# Side-chain changes in a minibinder against SufU

A binder at this site on SufU, the Fe-S cluster assembly sulfur transfer protein of Pseudostreptobacillus hongkongensis, faces a chemically mixed, mostly helical surface. Leucines, tyrosines and an isoleucine lie among glutamates and arginines, so covering nonpolar carbon risks depriving a nearby charge of water. Every structure and outcome here is an in silico prediction, with binding judged from a modelled interface rather than measured.

Target sequence: MNLEKLYQQTILEYNRSDLKKEIDDPTDVERGHNPSCGDDLSLVLKIDGNKIVDASFLGNGCAISTASSAILVELIKDKDVDFAKKLVTAFFKMMKSESLTEDERNILGNSEILEITKDMPARIKCSTLSWHSLKVILEKY

Starting design, a helical minibinder of 64 residues and the initial running best: DEYRLAMRIARRLLRLMERNLREADGEEAEEEAERVEAILEEILELFKEDFGVSPEEVEAQLAA

The predicted pose of the binder on its target:
């Protein structure tokens, strides 16, 4: 069975994209740092009212944390803060093997590929790094 | 359930590759198109071997 090959190819494809960019006049920057593996990525958002008008990430990460951050910013760009809160909740429920509603499963999008890391202690920190950063930012709203 | 999951992942992978192809130019676009075709062939082989589904049906499902 080659489902893992599809997951790995998707991670590689995200890493092939040039996804890191600076955002002019960001409203929120939250550093995520994993001292165990040396990942050091900052989630950068521009929130205008209730809408995430731009999103990016900067810094250095492994292939998994980079793909995870790319998926995250792709999912939340041009969405409102309430959607992003629901997305974070759904993502962490998935990673904890908790039951998801049909609505929660639908909004996960490409982040579903990260579920394969939930039982891998070294990799789960990489896949959740920027999602923790997003959770911290969203607590302000 | 394994089939539905594999199809969802394959569809998303191809959409991502198609996006990268649209952003590529000149010689990069030709290389990207060749990569997309190679990955599609691997996906078709996976579904035929693991699920016994014809390439024609898989392509129809991926396009949906």
């Amino acid at each position: 069975m080659n489902l893992e090959k599809l997951y790995q190819q998707t991670i590689l494809e995200y890493n092939r994209s040039d996804l890191k960019k600076e955002i002019d006049d960001p409203t929120d920057v939250e550093r995520g740092h994993n001292p165990s593996c040396g990942d050091d990525l900052s989630l950068v958002l521009k929130i205008d009212g209730n809408k995430i008008v731009d999103a990016s990430f900067l810094g250095n990460g492994c292939a998994i944390s980079t793909a995870s951050s790319a998926i995250l910013v792709e999912l939340i760009k041009d969405k409102d803060v309430d959607f992003a809160k629901k997305l974070v909740t759904a993502f962490f429920k998935m990673m904890k093997s908790e039951s998801l509603t049909e609505d929660e499963r639908n909004i996960l999008g490409n982040s579903e590929i990260l579920e394969i890391t939930k039982d891998m202690p070294a990799r789960i920190k990489c896949s959740t790094l920027s999602w923790h950063s997003l959770k911290v930012i969203l607590e302000k709203y | 359930d394994e089939y539905r999951l594999a199809m969802r992942i394959a569809r998303r992978l191809l959409r991502l590759m198609e996006r990268n192809l649209r952003e590529a130019d000149g010689e990069e676009a030709e290389e990207e198109a060749e990569r997309v075709e190679a990955i599609l062939e691997e996906i078709l082989e996976l579904f035929k071997e693991d699920f016994g589904v014809s390439p024609e049906e898989v392509e129809a499902q991926l396009a949906a």

Each mutant is made from the running best, and all changes are in the binder.

## Leu16 to Ala and Glu32 to Met

Leu16, on the binder's first helix, lies against target Glu13 and Tyr14. Glu32, on the second, forms a salt bridge with target Arg16, close to the like-charged Glu13. Scoring of this mutant against the target places it far below the running best. The model finds no reliable placement for it. Loss of either the leucine's bulk or the ion pair could be responsible.

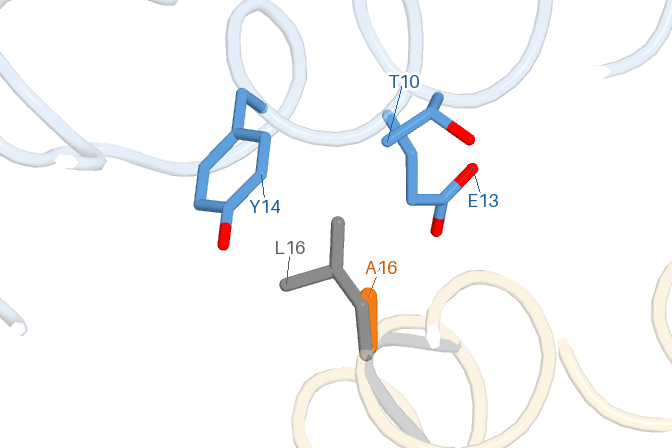
Leu16 to Ala, with the mutant laid onto the earlier pose, showing the old side chain in gray, the new in orange and target Thr10, Glu13 and Tyr14 in blue. The close-ups each come from a single predicted structure, whose polar contacts are dashed; only those that persist from model to model count as bonds in the text.

## Ile9 to Phe, Ile39 to Ala and Glu42 to Asn

Ile9, on the first helix, touches target Leu6 and Tyr7. On the second, Ile39 meets target Gln9, and Glu42 has no lasting partner. With these changes in place, the binder is predicted to underperform the running best. Phe9 keeps Tyr7 but trades Leu6 for target Asn110, Glu112 and Ile113. Ala39 only grazes Gln9, and Asn42 reaches target Met1. Binder Arg4 gains a salt bridge, while Arg19 loses one and Ile43 leaves Leu6. The ring may be too bulky here, although its effect is not isolated.

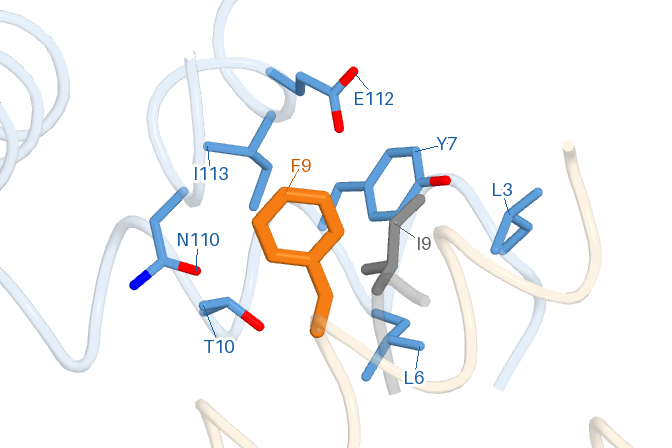
Ile9 to Phe, with target Leu6, Tyr7, Asn110, Glu112 and Ile113.

## Arg8 to Asn and Arg12 to Asn

Both first-helix arginines form salt bridges with target Glu112, and Arg12 also contacts Gly109 and Asn110, hydrogen bonding to the glycine's backbone. When both become asparagine, modelled binding holds about steady. Asn8 only brushes Glu112, Asn12 keeps Asn110, and binder Leu5 now meets Glu112. The bridges seem dispensable, perhaps because exposed ion pairs scarcely repay the cost of displacing water.

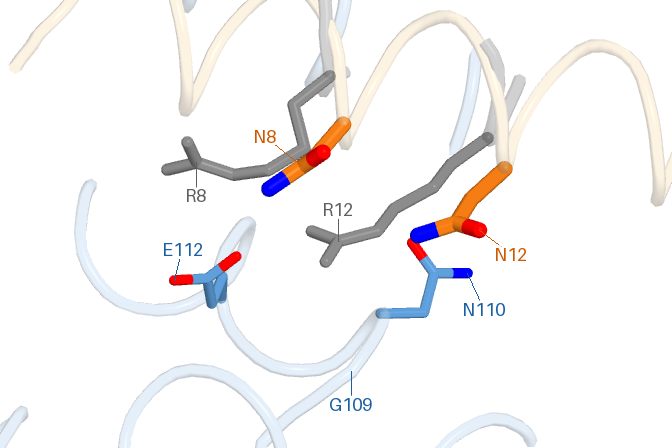
Arg8 to Asn and Arg12 to Asn, with target Gly109, Asn110 and Glu112.

## Arg12 to Gln and Leu13 to Ile

Arg12 again starts against target Gly109, Asn110 and Glu112, while neighboring Leu13 covers target Gln9 and Thr10. The prediction places this mutant below the running best. Gln12 hydrogen bonds to target Tyr14, Glu74 and Asn110, and Ile13 adds Leu6. However, binder Asn20 loses its hydrogen bonds and Ile43 leaves Leu6, so the new contacts may come at the expense of the wider fit.

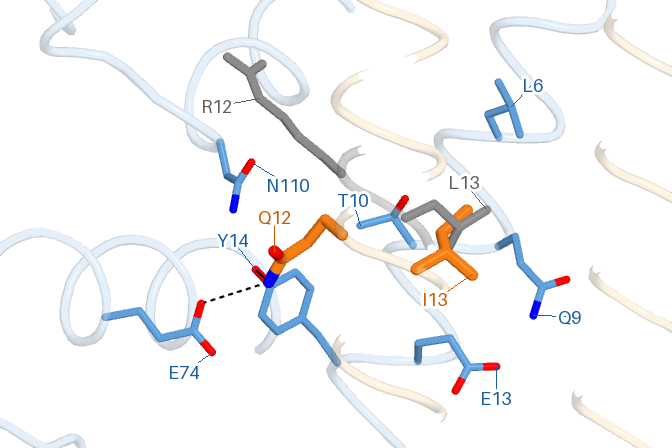
Arg12 to Gln and Leu13 to Ile, with target Gln9, Thr10, Tyr14, Glu74 and Asn110.

## Asp50 to Arg

Asp50, on the second helix, only skims target Met1 and Asn2. With arginine in place, the binder appears in the model to outbind the running best, and the change is kept. Arg50 rests against target Leu3, probably because its longer chain offers nonpolar surface beyond aspartate's reach. Binder Glu2 also gains Leu3, and Leu5 gains Tyr7 and Glu112, although Arg19, Arg35 and Ile43 lose contacts.

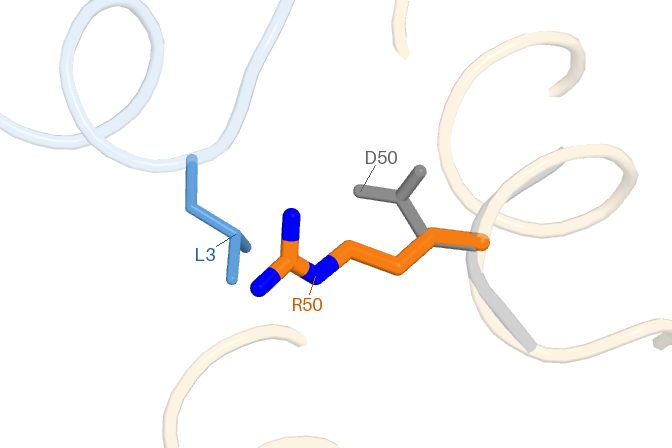
Asp50 to Arg beside target Leu3, with the old binder laid onto the new pose.

## Ile9 to Ala and Asn20 to Lys

Ile9 now touches target Leu6, Tyr7, Thr10, Asn110 and Ile113. Farther along the helix, Asn20 hydrogen bonds to target Glu13 and Ser17. Computed binding rises with this pair, and both changes are carried forward. Ala9 retains only Leu6 and Tyr7, Lys20 lies along target Arg16 despite their like charges, and binder Ile39 leaves Gln9. A small residue at 9 may let the helix seat more comfortably, consistent with the phenylalanine result, but the credit cannot be divided.

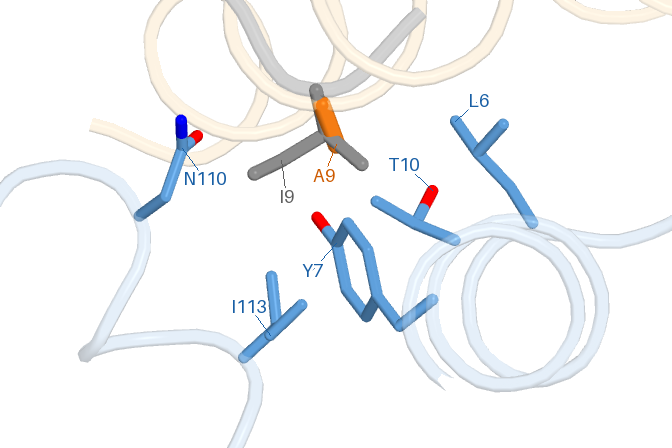
Ile9 to Ala, with target Leu6, Tyr7, Thr10, Asn110 and Ile113.

## Arg8 to His

Arg8 at this stage lies across target Gly109 and Asn110. Scoring of the histidine mutant predicts weaker binding than the running best. His8 makes only glancing contact with Asn110. Since the earlier asparagine mutant tolerated losing this arginine, the rigid, polar ring may be a poor fit, although the backgrounds differ.

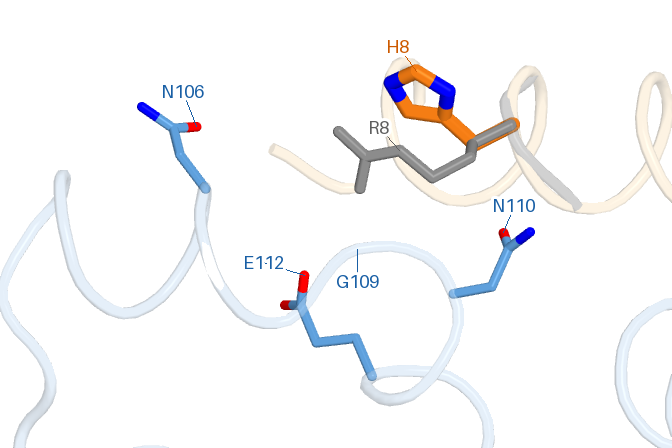
Arg8 to His, with target Asn106, Gly109, Asn110 and Glu112.

## Leu5 to Phe and Lys20 to Gln

Near opposite ends of the first helix, Leu5 touches target Tyr7 and Glu112, and Lys20 touches target Arg16. With both replaced, the binder is expected to underperform the running best. Phe5 adds target Ile113, while Gln20 only skirts Glu13, Arg16 and Ser17. Crowding by the ring or loss of lysine's contact could outweigh the relief of charge repulsion.

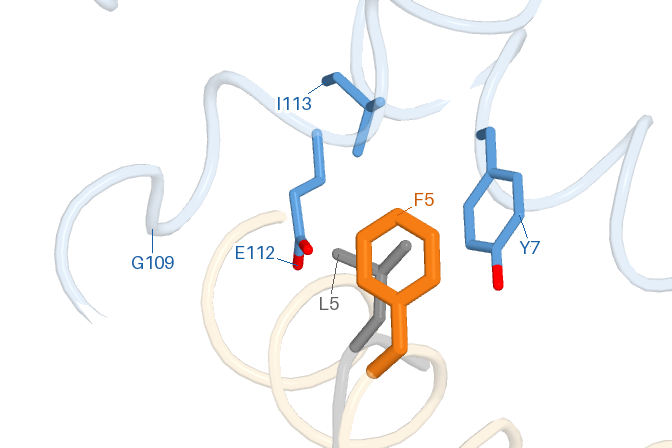
Leu5 to Phe, with target Tyr7, Gly109, Glu112 and Ile113.

## Leu16 to Ser

Leu16 still covers target Glu13 and Tyr14. When it alone becomes serine, predicted binding drops sharply. Ser16 holds no stable contact, the binder shifts, and its Glu32 loses the salt bridge to target Arg16. Leucine probably anchors the helix against the tyrosine ring and the glutamate's carbon chain, which a small polar group cannot do.

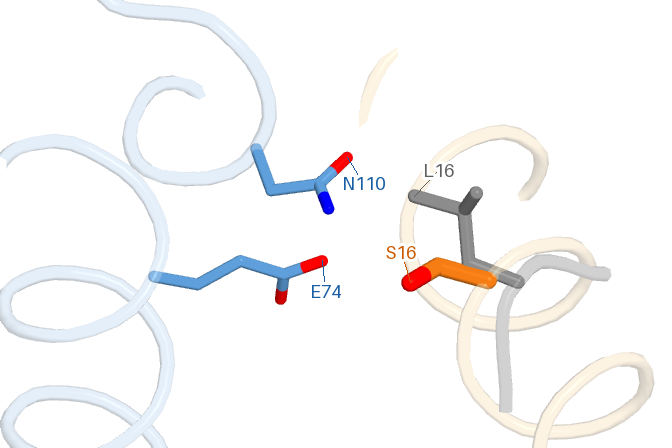
Leu16 to Ser, with target Glu74 and Asn110 and the old binder laid onto the new pose.

## Arg12 to Ile, Lys48 to Arg and Glu59 to Ala

Arg12 now hydrogen bonds to target Tyr14, touches Asn110 and forms a salt bridge with Glu74. Lys48 and Glu59, on the second and third helices, have no lasting target contact. The prediction puts this mutant above the running best, and all three changes stay. Ile12 nestles among target Thr10, Tyr14, Asn110 and Ile113, while binder Arg8 gains a hydrogen bond to Asn110 and Arg4 meets target Arg105. Arg48 and Ala59 remain out of contact. Nonpolar burial at 12, which neither asparagine nor glutamine offers as well, is the likeliest explanation, though it is not tested alone.

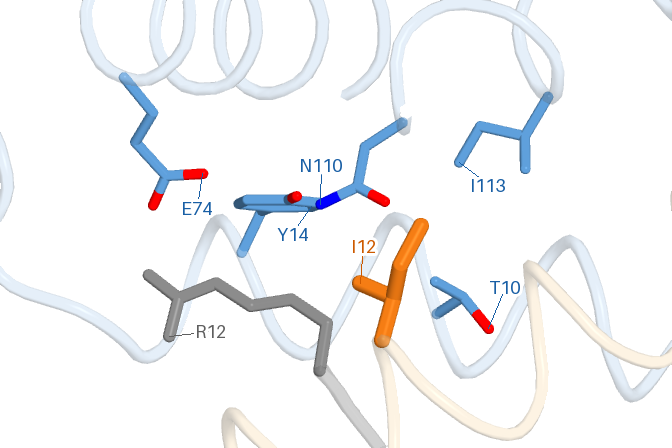
Arg12 to Ile, with target Thr10, Tyr14, Glu74, Asn110 and Ile113.

## Leu5 to Ile and Leu16 to Ile

Leu5 meets target Tyr7 and Glu112, and Leu16 meets Glu13 and Tyr14. With both isomers in place, the modelled binder falls far short of the running best. Ile5 exchanges Glu112 for Glu115, while Ile16 keeps the same partners. Binder Lys20 turns from target Arg16 to a salt bridge with Glu13, and Glu32 loses its bridge to Arg16. Branching next to the backbone may spoil the fit at either position.

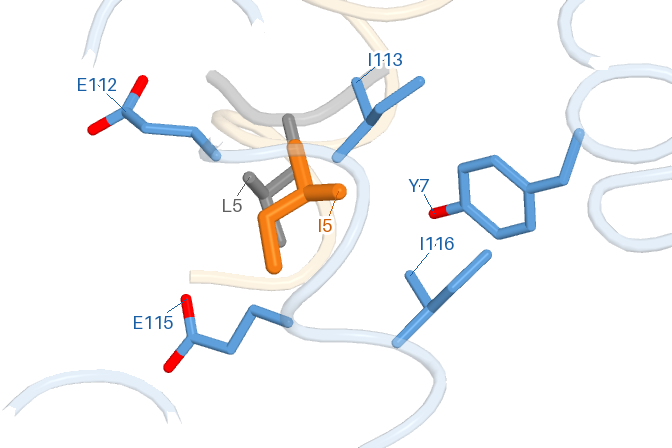
Leu5 to Ile, with target Tyr7, Glu112, Ile113 and Glu115.

## Glu2 to Arg and Arg50 to Glu

Glu2 and Arg50, on the first and second helices, both touch target Leu3. With their charges swapped, computed binding is about unchanged. Glu50 keeps Leu3, Arg2 only brushes Leu3 and Tyr7, and binder Arg4 loses its close contact with Arg105. Reach may matter more than charge at 50, although the two changes could offset each other.

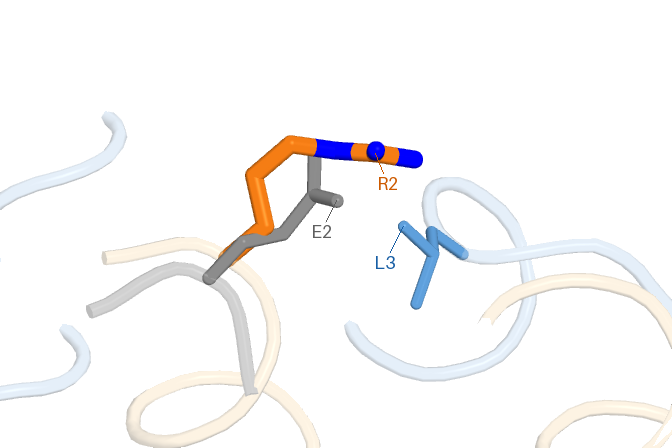
Glu2 to Arg, with target Leu3.

## Arg8 to Leu and Val36 to Arg

Arg8 now hydrogen bonds to target Gly109 and Asn110, touches Ile113 and forms a salt bridge with Glu112. Val36, on the second helix, has no stable target contact. Scoring predicts tighter binding than the running best, so both changes are retained. Leu8 lies against Glu112 and Ile113, and Arg36 finds no partner. Binder Ala9 gains Ile113, Arg19 regains its bridge to Glu74, and Arg35 returns to Arg16. Leucine probably covers this patch at a lower desolvation cost than arginine, asparagine or histidine, though an indirect effect of Arg36 remains possible.

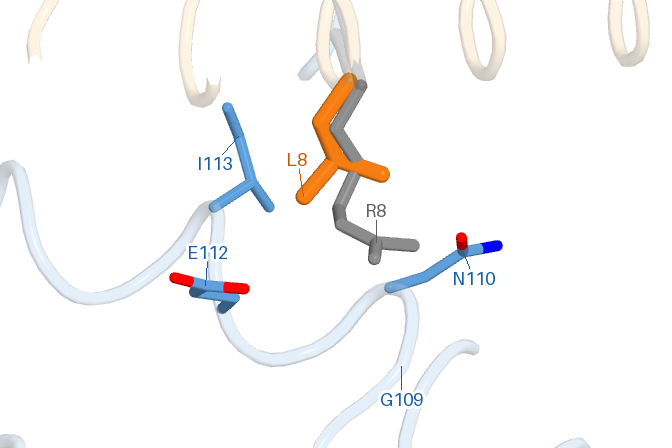
Arg8 to Leu, with target Gly109, Asn110, Glu112 and Ile113.

## Leu16 to Val

Leu16 continues to rest on target Glu13 and Tyr14. With valine in place, the binder is predicted to underperform the running best. Val16 touches both residues, but binder Arg35 loses target Arg16. Together with the other replacements here, this suggests that leucine's length and shape matter as well as its nonpolar character.

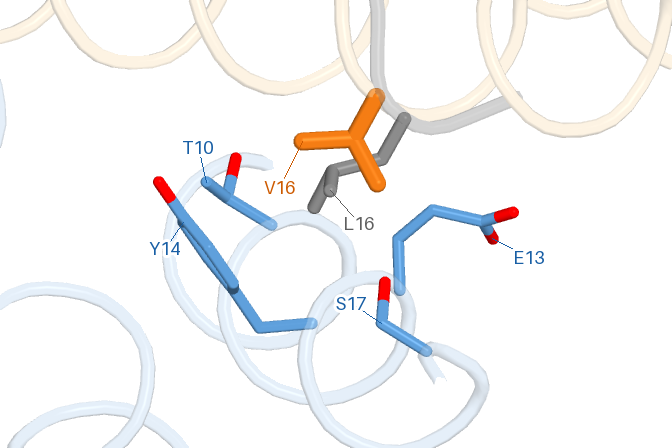
Leu16 to Val, with target Thr10, Glu13, Tyr14 and Ser17.

## Ala10 to Val and Phe47 to Pro

Ala10, on the first helix, sits against target Leu6, which Phe47 grazes from the second. Modelled binding drops steeply for this pair. Val10 keeps Leu6, but Pro47 has no lasting contact, and binder Leu13 and Ile43 lose Thr10 and Leu6 respectively. Proline, lacking a backbone NH, may disrupt the second helix, and valine may add crowding.

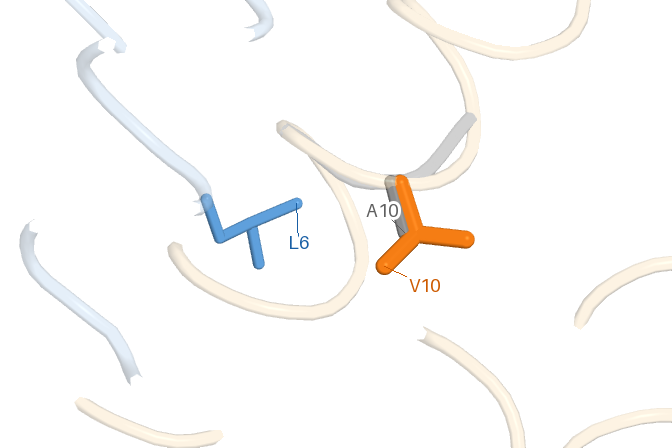
Ala10 to Val, with target Leu6.

## Arg4 to Ala and Arg19 to Asn

On the first helix, Arg4 forms a salt bridge with target Glu112 while touching the like-charged Arg105, and Arg19 pairs with target Glu74. The prediction places this mutant about level with the running best. Neither replacement keeps a stable contact, so these peripheral ion pairs seem to contribute little overall.

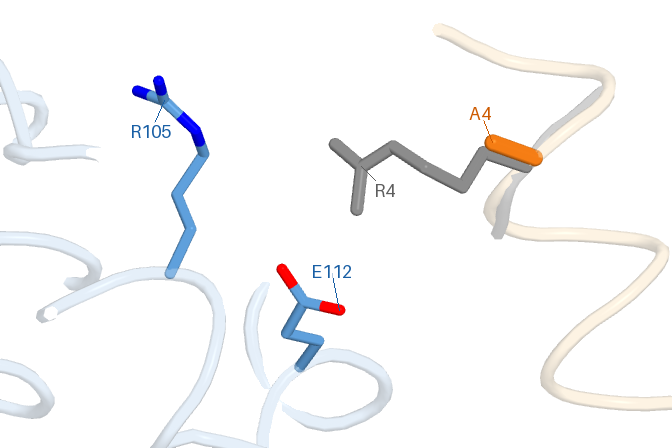
Arg4 to Ala, with target Arg105 and Glu112.

## Glu2 to Asp and Ala10 to Gly

Glu2 touches target Leu3, and Ala10 touches Leu6. With both shortened, the binder appears in the model to match the running best. Asp2 keeps Leu3, while Gly10 scarcely reaches Leu6, suggesting that alanine's methyl group adds little.

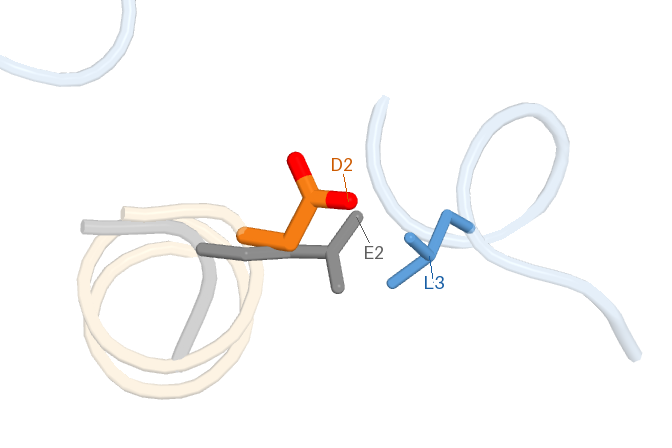
Glu2 to Asp, with target Leu3.

## The final design and what the target wants

The best design overall is the Arg8 to Leu and Val36 to Arg mutant, which also carries Ala9, Ile12, Lys20, Arg48, Arg50 and Ala59. Its interface is modelled with confidence, and it is predicted to bind far better than the starting design.

Final sequence: DEYRLAMLAARILLRLMERKLREADGEEAEEEAERREAILEEILELFRERFGVSPEEVAAQLAA

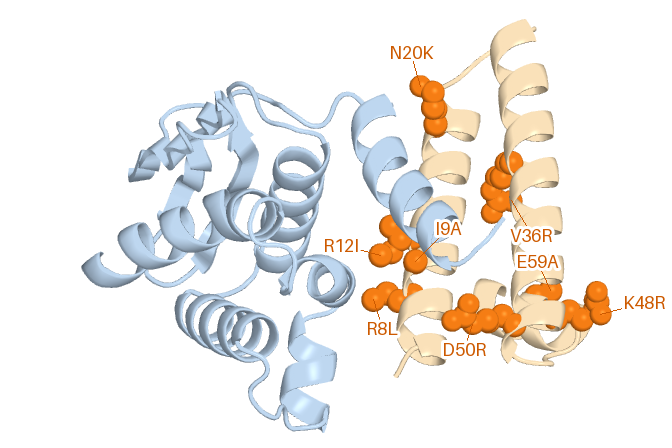
The whole final complex, with the target in pale blue, the binder in pale orange and side chains that differ from the start as orange spheres.

The predictions favor a nonpolar stripe along the binder's first helix. The best-supported element is leucine at 16, against target Glu13 and Tyr14. Mutants carrying several changes also point to leucine at 8 over target Glu112 and Ile113, a small residue at 9 facing Leu6 and Tyr7, and isoleucine at 12 between Tyr14 and Ile113. On the second helix, position 50 favors a side chain long enough to reach target Leu3. Binder Leu5, Leu13, Lys20 and Glu32 seem worth keeping, although none is varied alone.

The predictions argue against smaller or beta-branched residues at 16 and histidine at 8 and, less certainly, against phenylalanine at 5 or 9 and proline within the second helix. Salt bridges to target Glu74 and Glu112 appear optional, and well-fitted nonpolar contact is generally favored over added polar bonds.